The target was the bacterial small ribosomal subunit protein uS15.

Target sequence: MALAKEIVESVTKEHQRGEKDTGSTEVQVALLTKKIEYLTEHLGRNKKDFGARRGLLKMVGQRRRLLRYLNNNDHAGYVGLVKKLGLKR

Starting nanobody (VHH), numbered sequentially along the chain: QVQLVETGGGLVQAGGSLRLSCATSGFTSSINTMGWYRQAPGKERELVASIFSGGSTNYADSVKGRFTISRDNAKNTISLEMNSLKPDDTAVYYCNIFEVGPTIEDNWGQGTQVTVSS

Computed backbone of the complex, before any changes:
């Protein structure tokens, strides 16, 4: 699923922290979270869309791996991002 | 474990109103879609209304303008206000939560009967 260009630019600007490696990770997590929200709404209305269901699980896995990386390399950034995005875990 | 408990079903005359309520607990993702489905005898279960955690709503064409879904995140409840009820609305109504955590979880209540007499 592709996000609209305006959404990608807005999320990128909101979550940029400069040019450190962890800044790029925070942006990727934020973008994945928006995609996950979109697919969750879609699948709640279209539970038999198994292609979207598989894609959703893939993105959740990708986000979890990036959050693990962030936690290991910038724990304070991890805590801030999890709070900002309303994530659990 | 996710628990969903419906209340508010009953017998009502055509043209009347009912409000269904669903107490929810045990779900862990802030990203979810909650909703009401119904199943009449001999028919497939159908979506009545849904509300995404971001606030957007969706309604079956047959209930638009008559039913309103809402959620109260502080009380962990979702509600379905049903006005201008018709005999065709007679069904068992099920509360549902679809959430995505480590896996996709789709949880259902046990249902509450709504009967609309003519």
């Amino acid at each position: 699923m592709a996000l609209a260009k305006e959404i990608v630019e807005s999320v990128t600007k909101e979550h940029q922290r400069g040019e450190k490696d962890t800044g790029s990770t925070e942006v990727q997590v934020a973008l994945l979270t928006k995609k996950i929200e979109y697919l969750t709404e879609h699948l709640g209305r279209n539970k038999k869309d198994f292609g979207a269901r598989r894609g959703l699980l893939k993105m959740v896995g990708q986000r979890r791996r990036l959050l693990r990386y962030l936690n290991n390399n910038d724990h304070a950034g991890y805590v801030g991002l999890v709070k900002k995005l309303g994530l659990k875990r | 474990q996710v628990q969903l408990v419906e209340t508010g079903g009953g017998l009502v005359q055509a043209g009347g109103s009912l409000r269904l309520s669903c107490a929810t607990s045990g779900f862990t993702s802030s990203i979810n879609t909650m909703g009401w489905y119904r199943q009449a005898p001999g028919k497939e279960r159908e979506l009545v209304a849904s509300i995404f955690s971001g606030g957007s709503t969706n309604y079956a064409d047959s209930v638009k303008g008559r039913f309103t879904i809402s959620r109260d995140n502080a009380k962990n409840t979702i509600s379905l206000e049903m006005n201008s009820l018709k005999p065709d609305d007679t069904a068992v109504y099920y509360c549902n939560i679809f959430e995505v955590g480590p896996t996709i979880e789709d949880n259902w209540g046990q249902g509450t009967q709504v009967t609309v007499s003519s």

All structures here were computer-generated, and every effect on binding was predicted from those models rather than measured.

Under F52->N, the predicted affinity of the nanobody moved downward. In CDR2, F52 had rested against the target's helical residues E37, T40 and E41, whereas the mutant could not be placed on the target with confidence. A small polar amide probably could not replace the broad surface that the ring offered to the threonine and the glutamate stems.

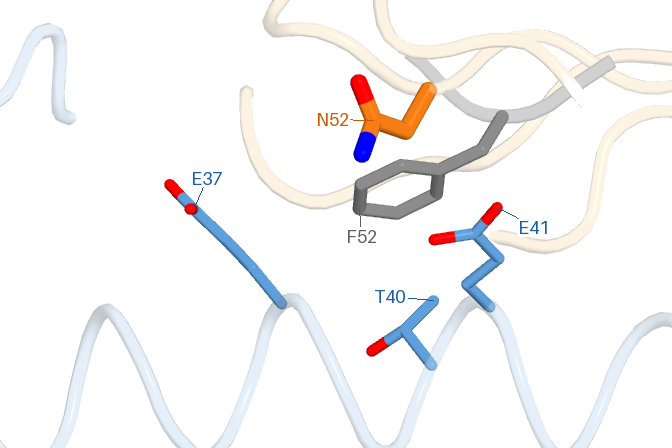
F52->N beside target E37, T40 and E41, with the old side chain gray, the new one orange and target residues blue. Here and below, any dashes link polar atoms that lie close in one sampled model; the description keeps to bonds found in a majority of the models.

Predicted binding with S30->R held. This CDR1 serine had hydrogen-bonded to the backbone of G86, in a loop near the target's C-terminus. Arginine leaned against G86 instead, with no salt bridge to show for its charge, and the starting design remained the incumbent.

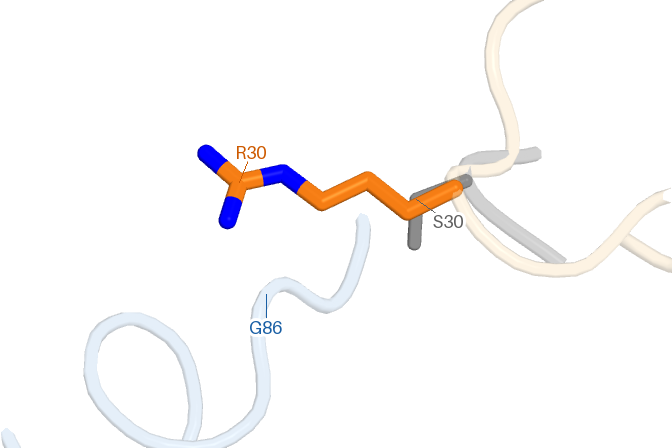
S30->R next to target G86.

Benchmarked against the incumbent, the S30->A mutant ranked equally for predicted binding. Alanine lacked the hydroxyl that had bonded to target G86 and only grazed that residue, which suggested that the hydrogen bond was worth little. Exposed hydrogen bonds often are, because water can satisfy the same groups.

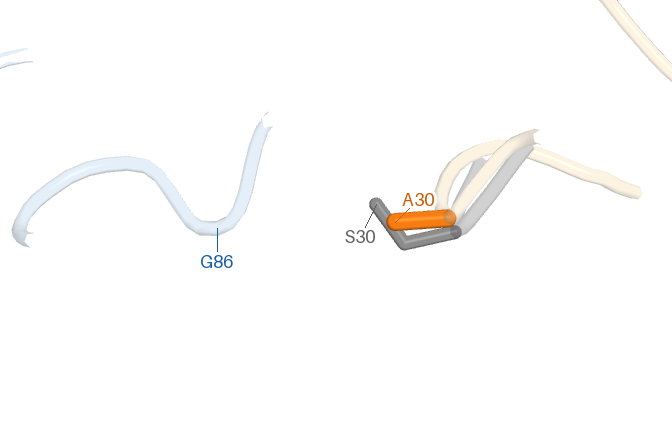
S30->A with target G86.

Modelled binding to the target under G101->Q was preserved. The CDR3 glycine had only brushed target V60, and glutamine made similarly faint contact with target K88. The position appeared to have room for a side chain, but this one found no real partner and was not kept.

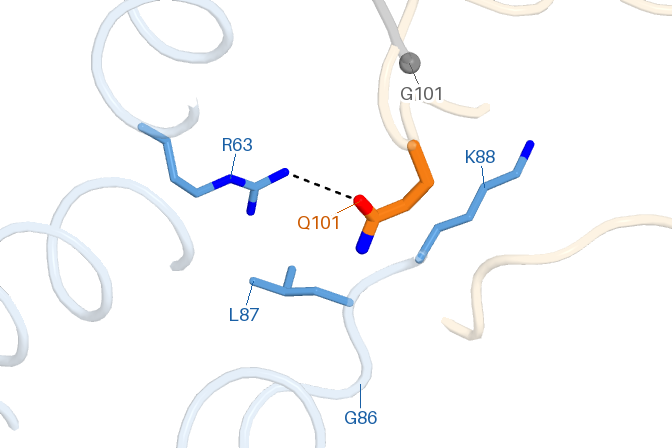
G101->Q among target R63, G86, L87 and K88.

The predicted interface for V100->I was worse than the incumbent's. V100, in CDR3, had sat against the hydrophobic target residues L56 and V60, and the isoleucine mutant had no reliable bound model. Since the mutation kept the chemistry and added just one carbon, the valine may already have filled the available space.

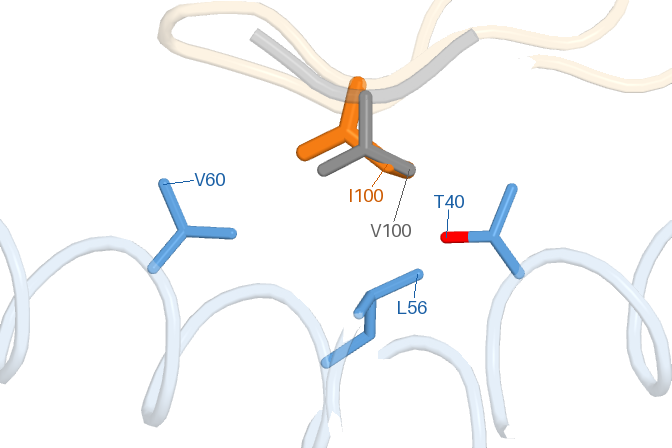
V100->I near target T40, L56 and V60.

Under F52->W, computed affinity fell. The binding arrangement became uncertain, so nothing could be said about whether tryptophan retained the phenylalanine's contacts with target E37, T40 and E41. With both a smaller polar residue and a larger aromatic one losing ground, this stretch of helix seemed to suit the size and shape of phenylalanine.

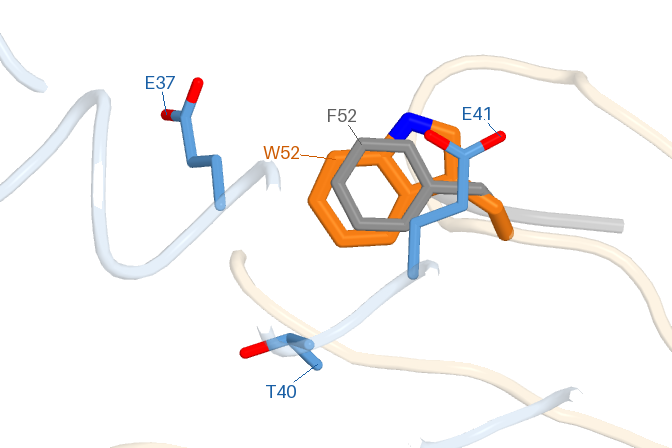
F52->W against target E37, T40 and E41.

Predicted binding with D106->W worsened. The CDR3 aspartate had lain against target K47 and formed a salt bridge with it, while the mutant yielded no trustworthy complex. Losing the negative charge beside a lysine was a plausible cause, although the bulk of tryptophan could also have contributed.

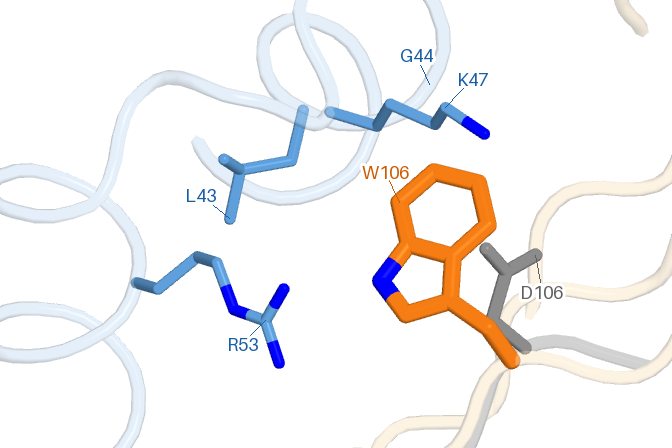
D106->W with target L43, G44, K47 and R53.

Set against the incumbent, the F98->N mutant ranked lower for predicted binding. F98, in CDR3, had covered target T40, L43 and G44, a largely nonpolar patch of helix. The mutant's placement was unresolved, but a short amide would be expected to cover that patch poorly and to be costly to bury.

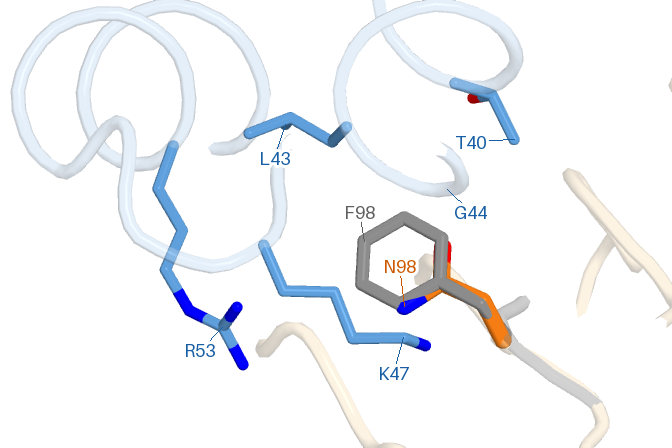
F98->N, with the mutant laid onto the earlier design's pose, near target T40, L43, G44, K47 and R53.

Modelled binding to the target under F98->V was impaired. Here too, no dependable model replaced the ring's contacts with target T40, L43 and G44. Hydrophobicity alone was evidently insufficient, perhaps because valine is short and branches too close to the backbone to reach the patch.

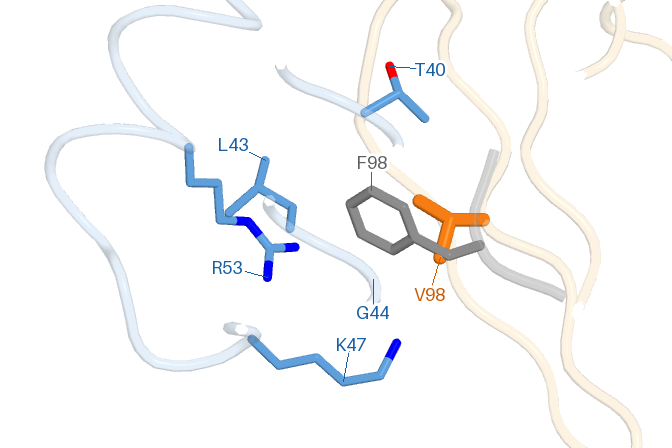
F98->V facing target T40, L43, G44, K47 and R53.

The predicted interface for F98->Y was about as good as the incumbent's. Tyrosine kept the contacts with target L43 and G44 and exchanged T40 for K47. Its ring presumably supplied the nonpolar reach that asparagine and valine lacked, but the hydroxyl brought no evident benefit, and phenylalanine stayed.

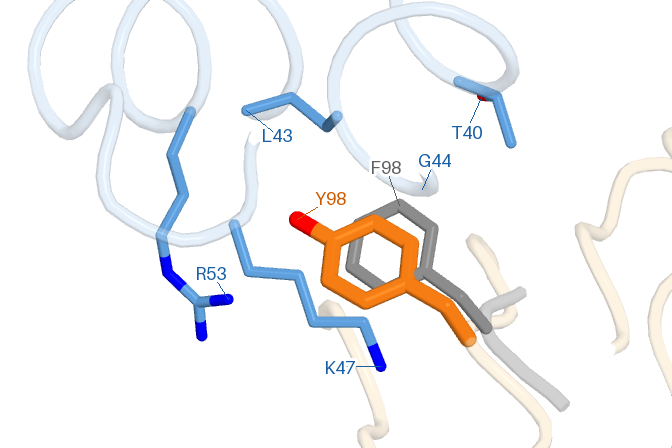
F98->Y alongside target T40, L43, G44, K47 and R53.

Under S50->V, expected affinity dropped. The CDR2 serine had made only glancing contact with target R45, which did little to explain why the mutant could not be positioned convincingly. A branched, nonpolar side chain may have been awkward so close to the target's backbone.

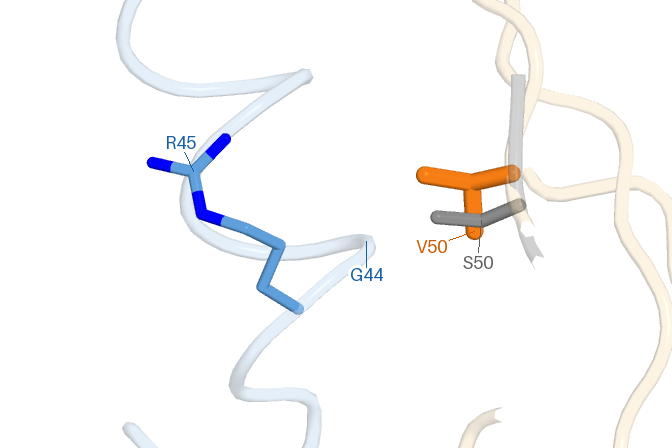
S50->V near target G44 and R45.

Predicted binding with P102->L improved greatly, and this mutant became the incumbent. The CDR3 proline had scarcely reached target L57 and R64. Leucine settled against L87, K88 and R89 at the target's C-terminus, and its backbone hydrogen-bonded to R64. The gain plausibly came from a longer nonpolar side chain meeting L87 and the stems of the basic residues, perhaps helped by freeing the loop from proline's constraint.

The rest of the interface shifted too. Binder S30 gained hydrogen bonds to the backbone of target L85 and, through its own backbone, to G86, while binder V100 picked up target I36. In exchange, binder Y37 lost its hydrogen bond to target G44, and binder I104 and D106 stopped packing against target R53 and K47, respectively.

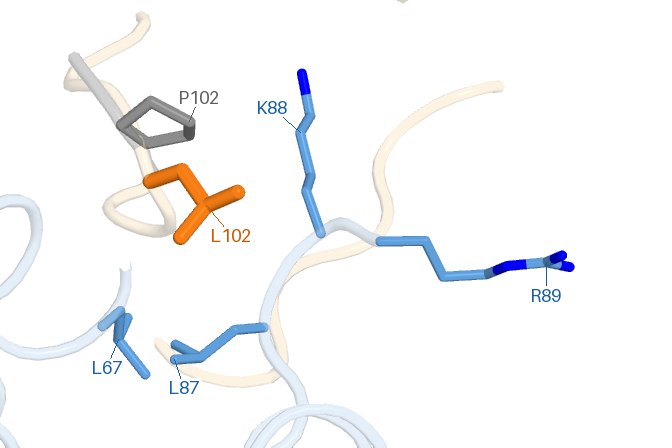
P102->L, with the old binder laid onto the new pose, beside target L67, L87, K88 and R89.

Compared with the new incumbent, the L102->D mutant ranked lower for predicted binding. Aspartate formed a salt bridge with target R64 but gave up leucine's backbone hydrogen bond and its packing on L87, K88 and R89. Binder Y37 and I104 recovered their earlier contacts, while S30 lost its recent hydrogen bonds and F98 lost touch with target L56. Even in these basic surroundings, nonpolar packing seemed more valuable than a complementary charge, and leucine was retained.

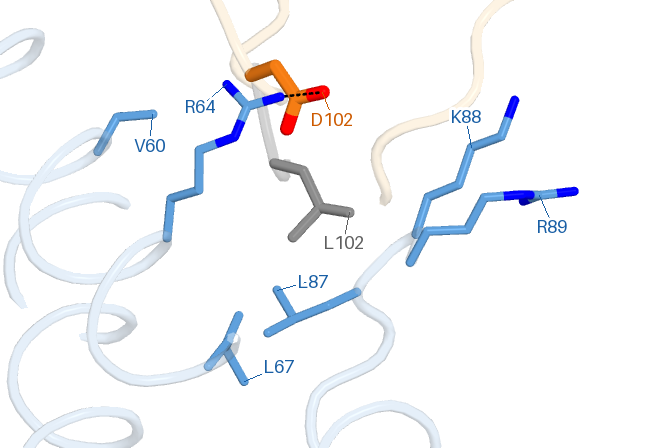
L102->D among target V60, R64, L67, L87, K88 and R89.

Modelled binding to the target under F98->L was improved, and the mutation joined P102->L in the incumbent. Phenylalanine had by then been touching target T40, L43 and L56, whereas leucine packed on L43 alone. Nearby, binder S50 gained a hydrogen bond to the backbone of target G44, binder D106 gained a salt bridge with target R53, and binder T33 traded its hydrogen bond to target T40 for packing.

Leucine may have kept enough nonpolar reach, unlike valine or asparagine, while letting its neighbors settle better than a ring did. The other substitutions at this position had been made before P102->L, however, so the comparison was imperfect.

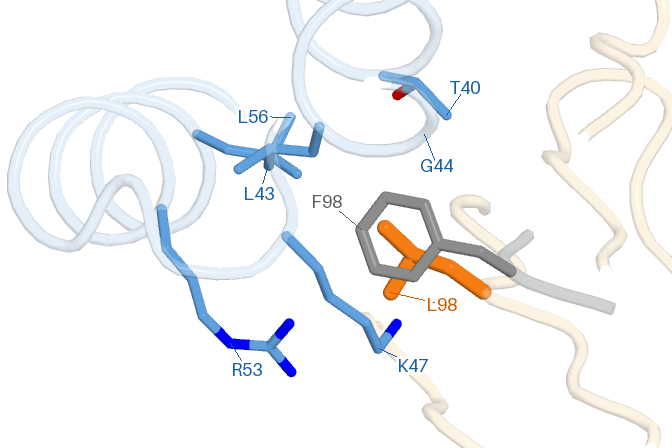
F98->L with target T40, L43, G44, K47, R53 and L56.

The predicted interface for M34->L was roughly equal to the incumbent's. Neither side chain at this CDR1 position made lasting contact with the target. The position usually points into a nanobody's core, where a conservative exchange could pass unnoticed, and methionine was kept.

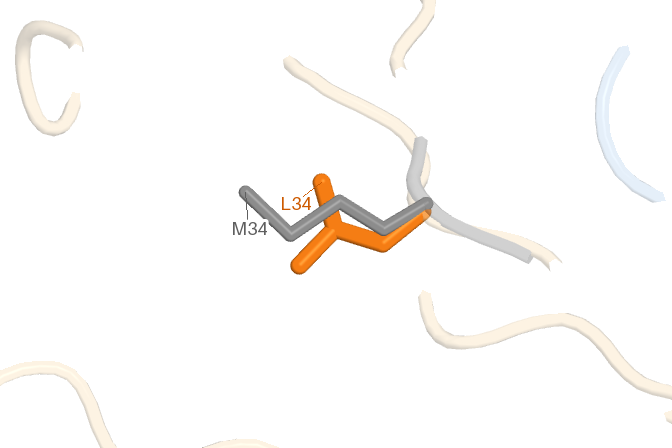
M34->L, with no target residue close enough to be drawn.

Under S30->Q, computed affinity stayed about level. Serine had been hydrogen-bonding to the backbones of target L85 and G86, and glutamine kept only the packing on G86. As with arginine and alanine, the hydrogen bonding at this position appeared dispensable, and the incumbent was unchanged.

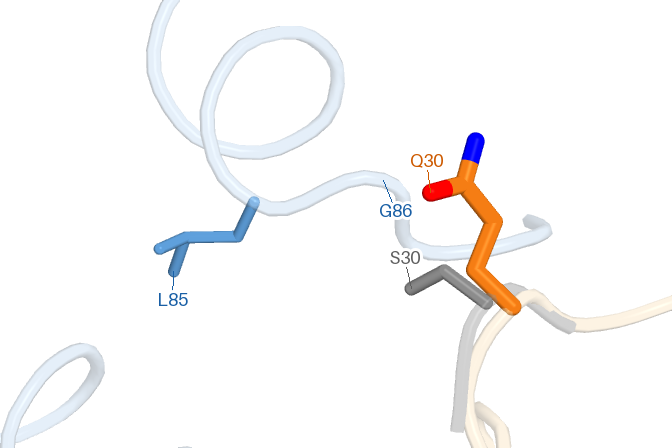
S30->Q next to target L85 and G86.

Predicted binding with S29->L improved, and the mutation was carried forward. The CDR1 serine had merely skimmed target G86 and K88, whereas leucine lay against K88 and R89, probably using their aliphatic stems as a hydrophobic surface. The backbone of binder F27 gained a hydrogen bond to target R89, and binder L102 gained a backbone-to-backbone bond with target L87. Binder L102 no longer packed on R89, and S30 lost its bond to target L85.

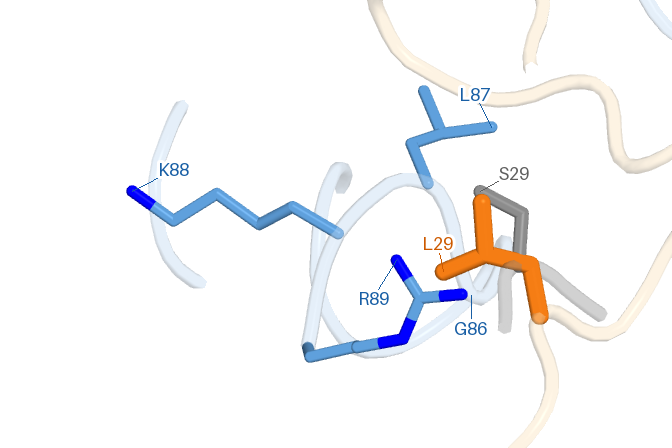
S29->L beside target G86, L87, K88 and R89.

The best design overall combined S29->L, F98->L and P102->L. It had a confidently modelled interface and was predicted to bind far better than the starting nanobody.

Final sequence: QVQLVETGGGLVQAGGSLRLSCATSGFTLSINTMGWYRQAPGKERELVASIFSGGSTNYADSVKGRFTISRDNAKNTISLEMNSLKPDDTAVYYCNILEVGLTIEDNWGQGTQVTVSS

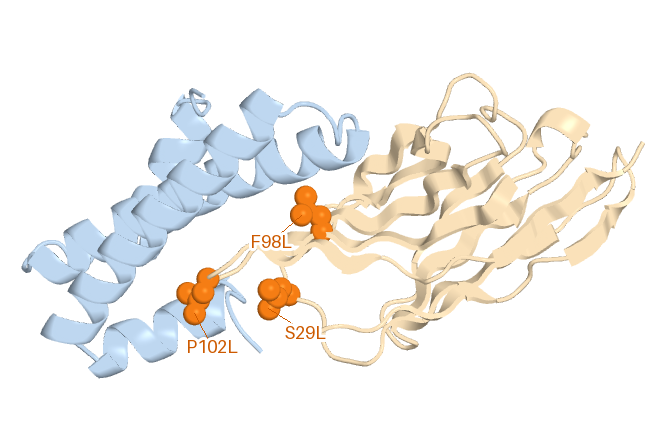
The final complex, with the target pale blue, the binder pale orange and the side chains at S29->L, F98->L and P102->L as orange spheres.

The predictions favored a binder that covered the target's helical face and also held its C-terminal loop. At that loop, leucines at binder positions 102 and 29 supplied nonpolar packing on target L87, K88 and R89, accompanied by backbone hydrogen bonds. On the helices, the preferences were for phenylalanine at binder position 52 over target E37, T40 and E41, valine at 100 against target I36, T40 and L56, and leucine at 98 on target L43.

Polar groups complemented this packing. The models favored serine at binder position 50, bonded to the backbone of target G44, and aspartate at 106, paired with target K47 and R53. Binder E99 and E105 also formed salt bridges with target R89, and binder E44 with target K48, though these were never mutated. Binder positions 30, 34 and 101 were indifferent to the substitutions tried.

The changes the predictions disfavored were added bulk at binder positions 50, 52, 100 and 106, asparagine at 52, short side chains at 98, and proline or aspartate at 102, where even a salt bridge did not make up for the leucine.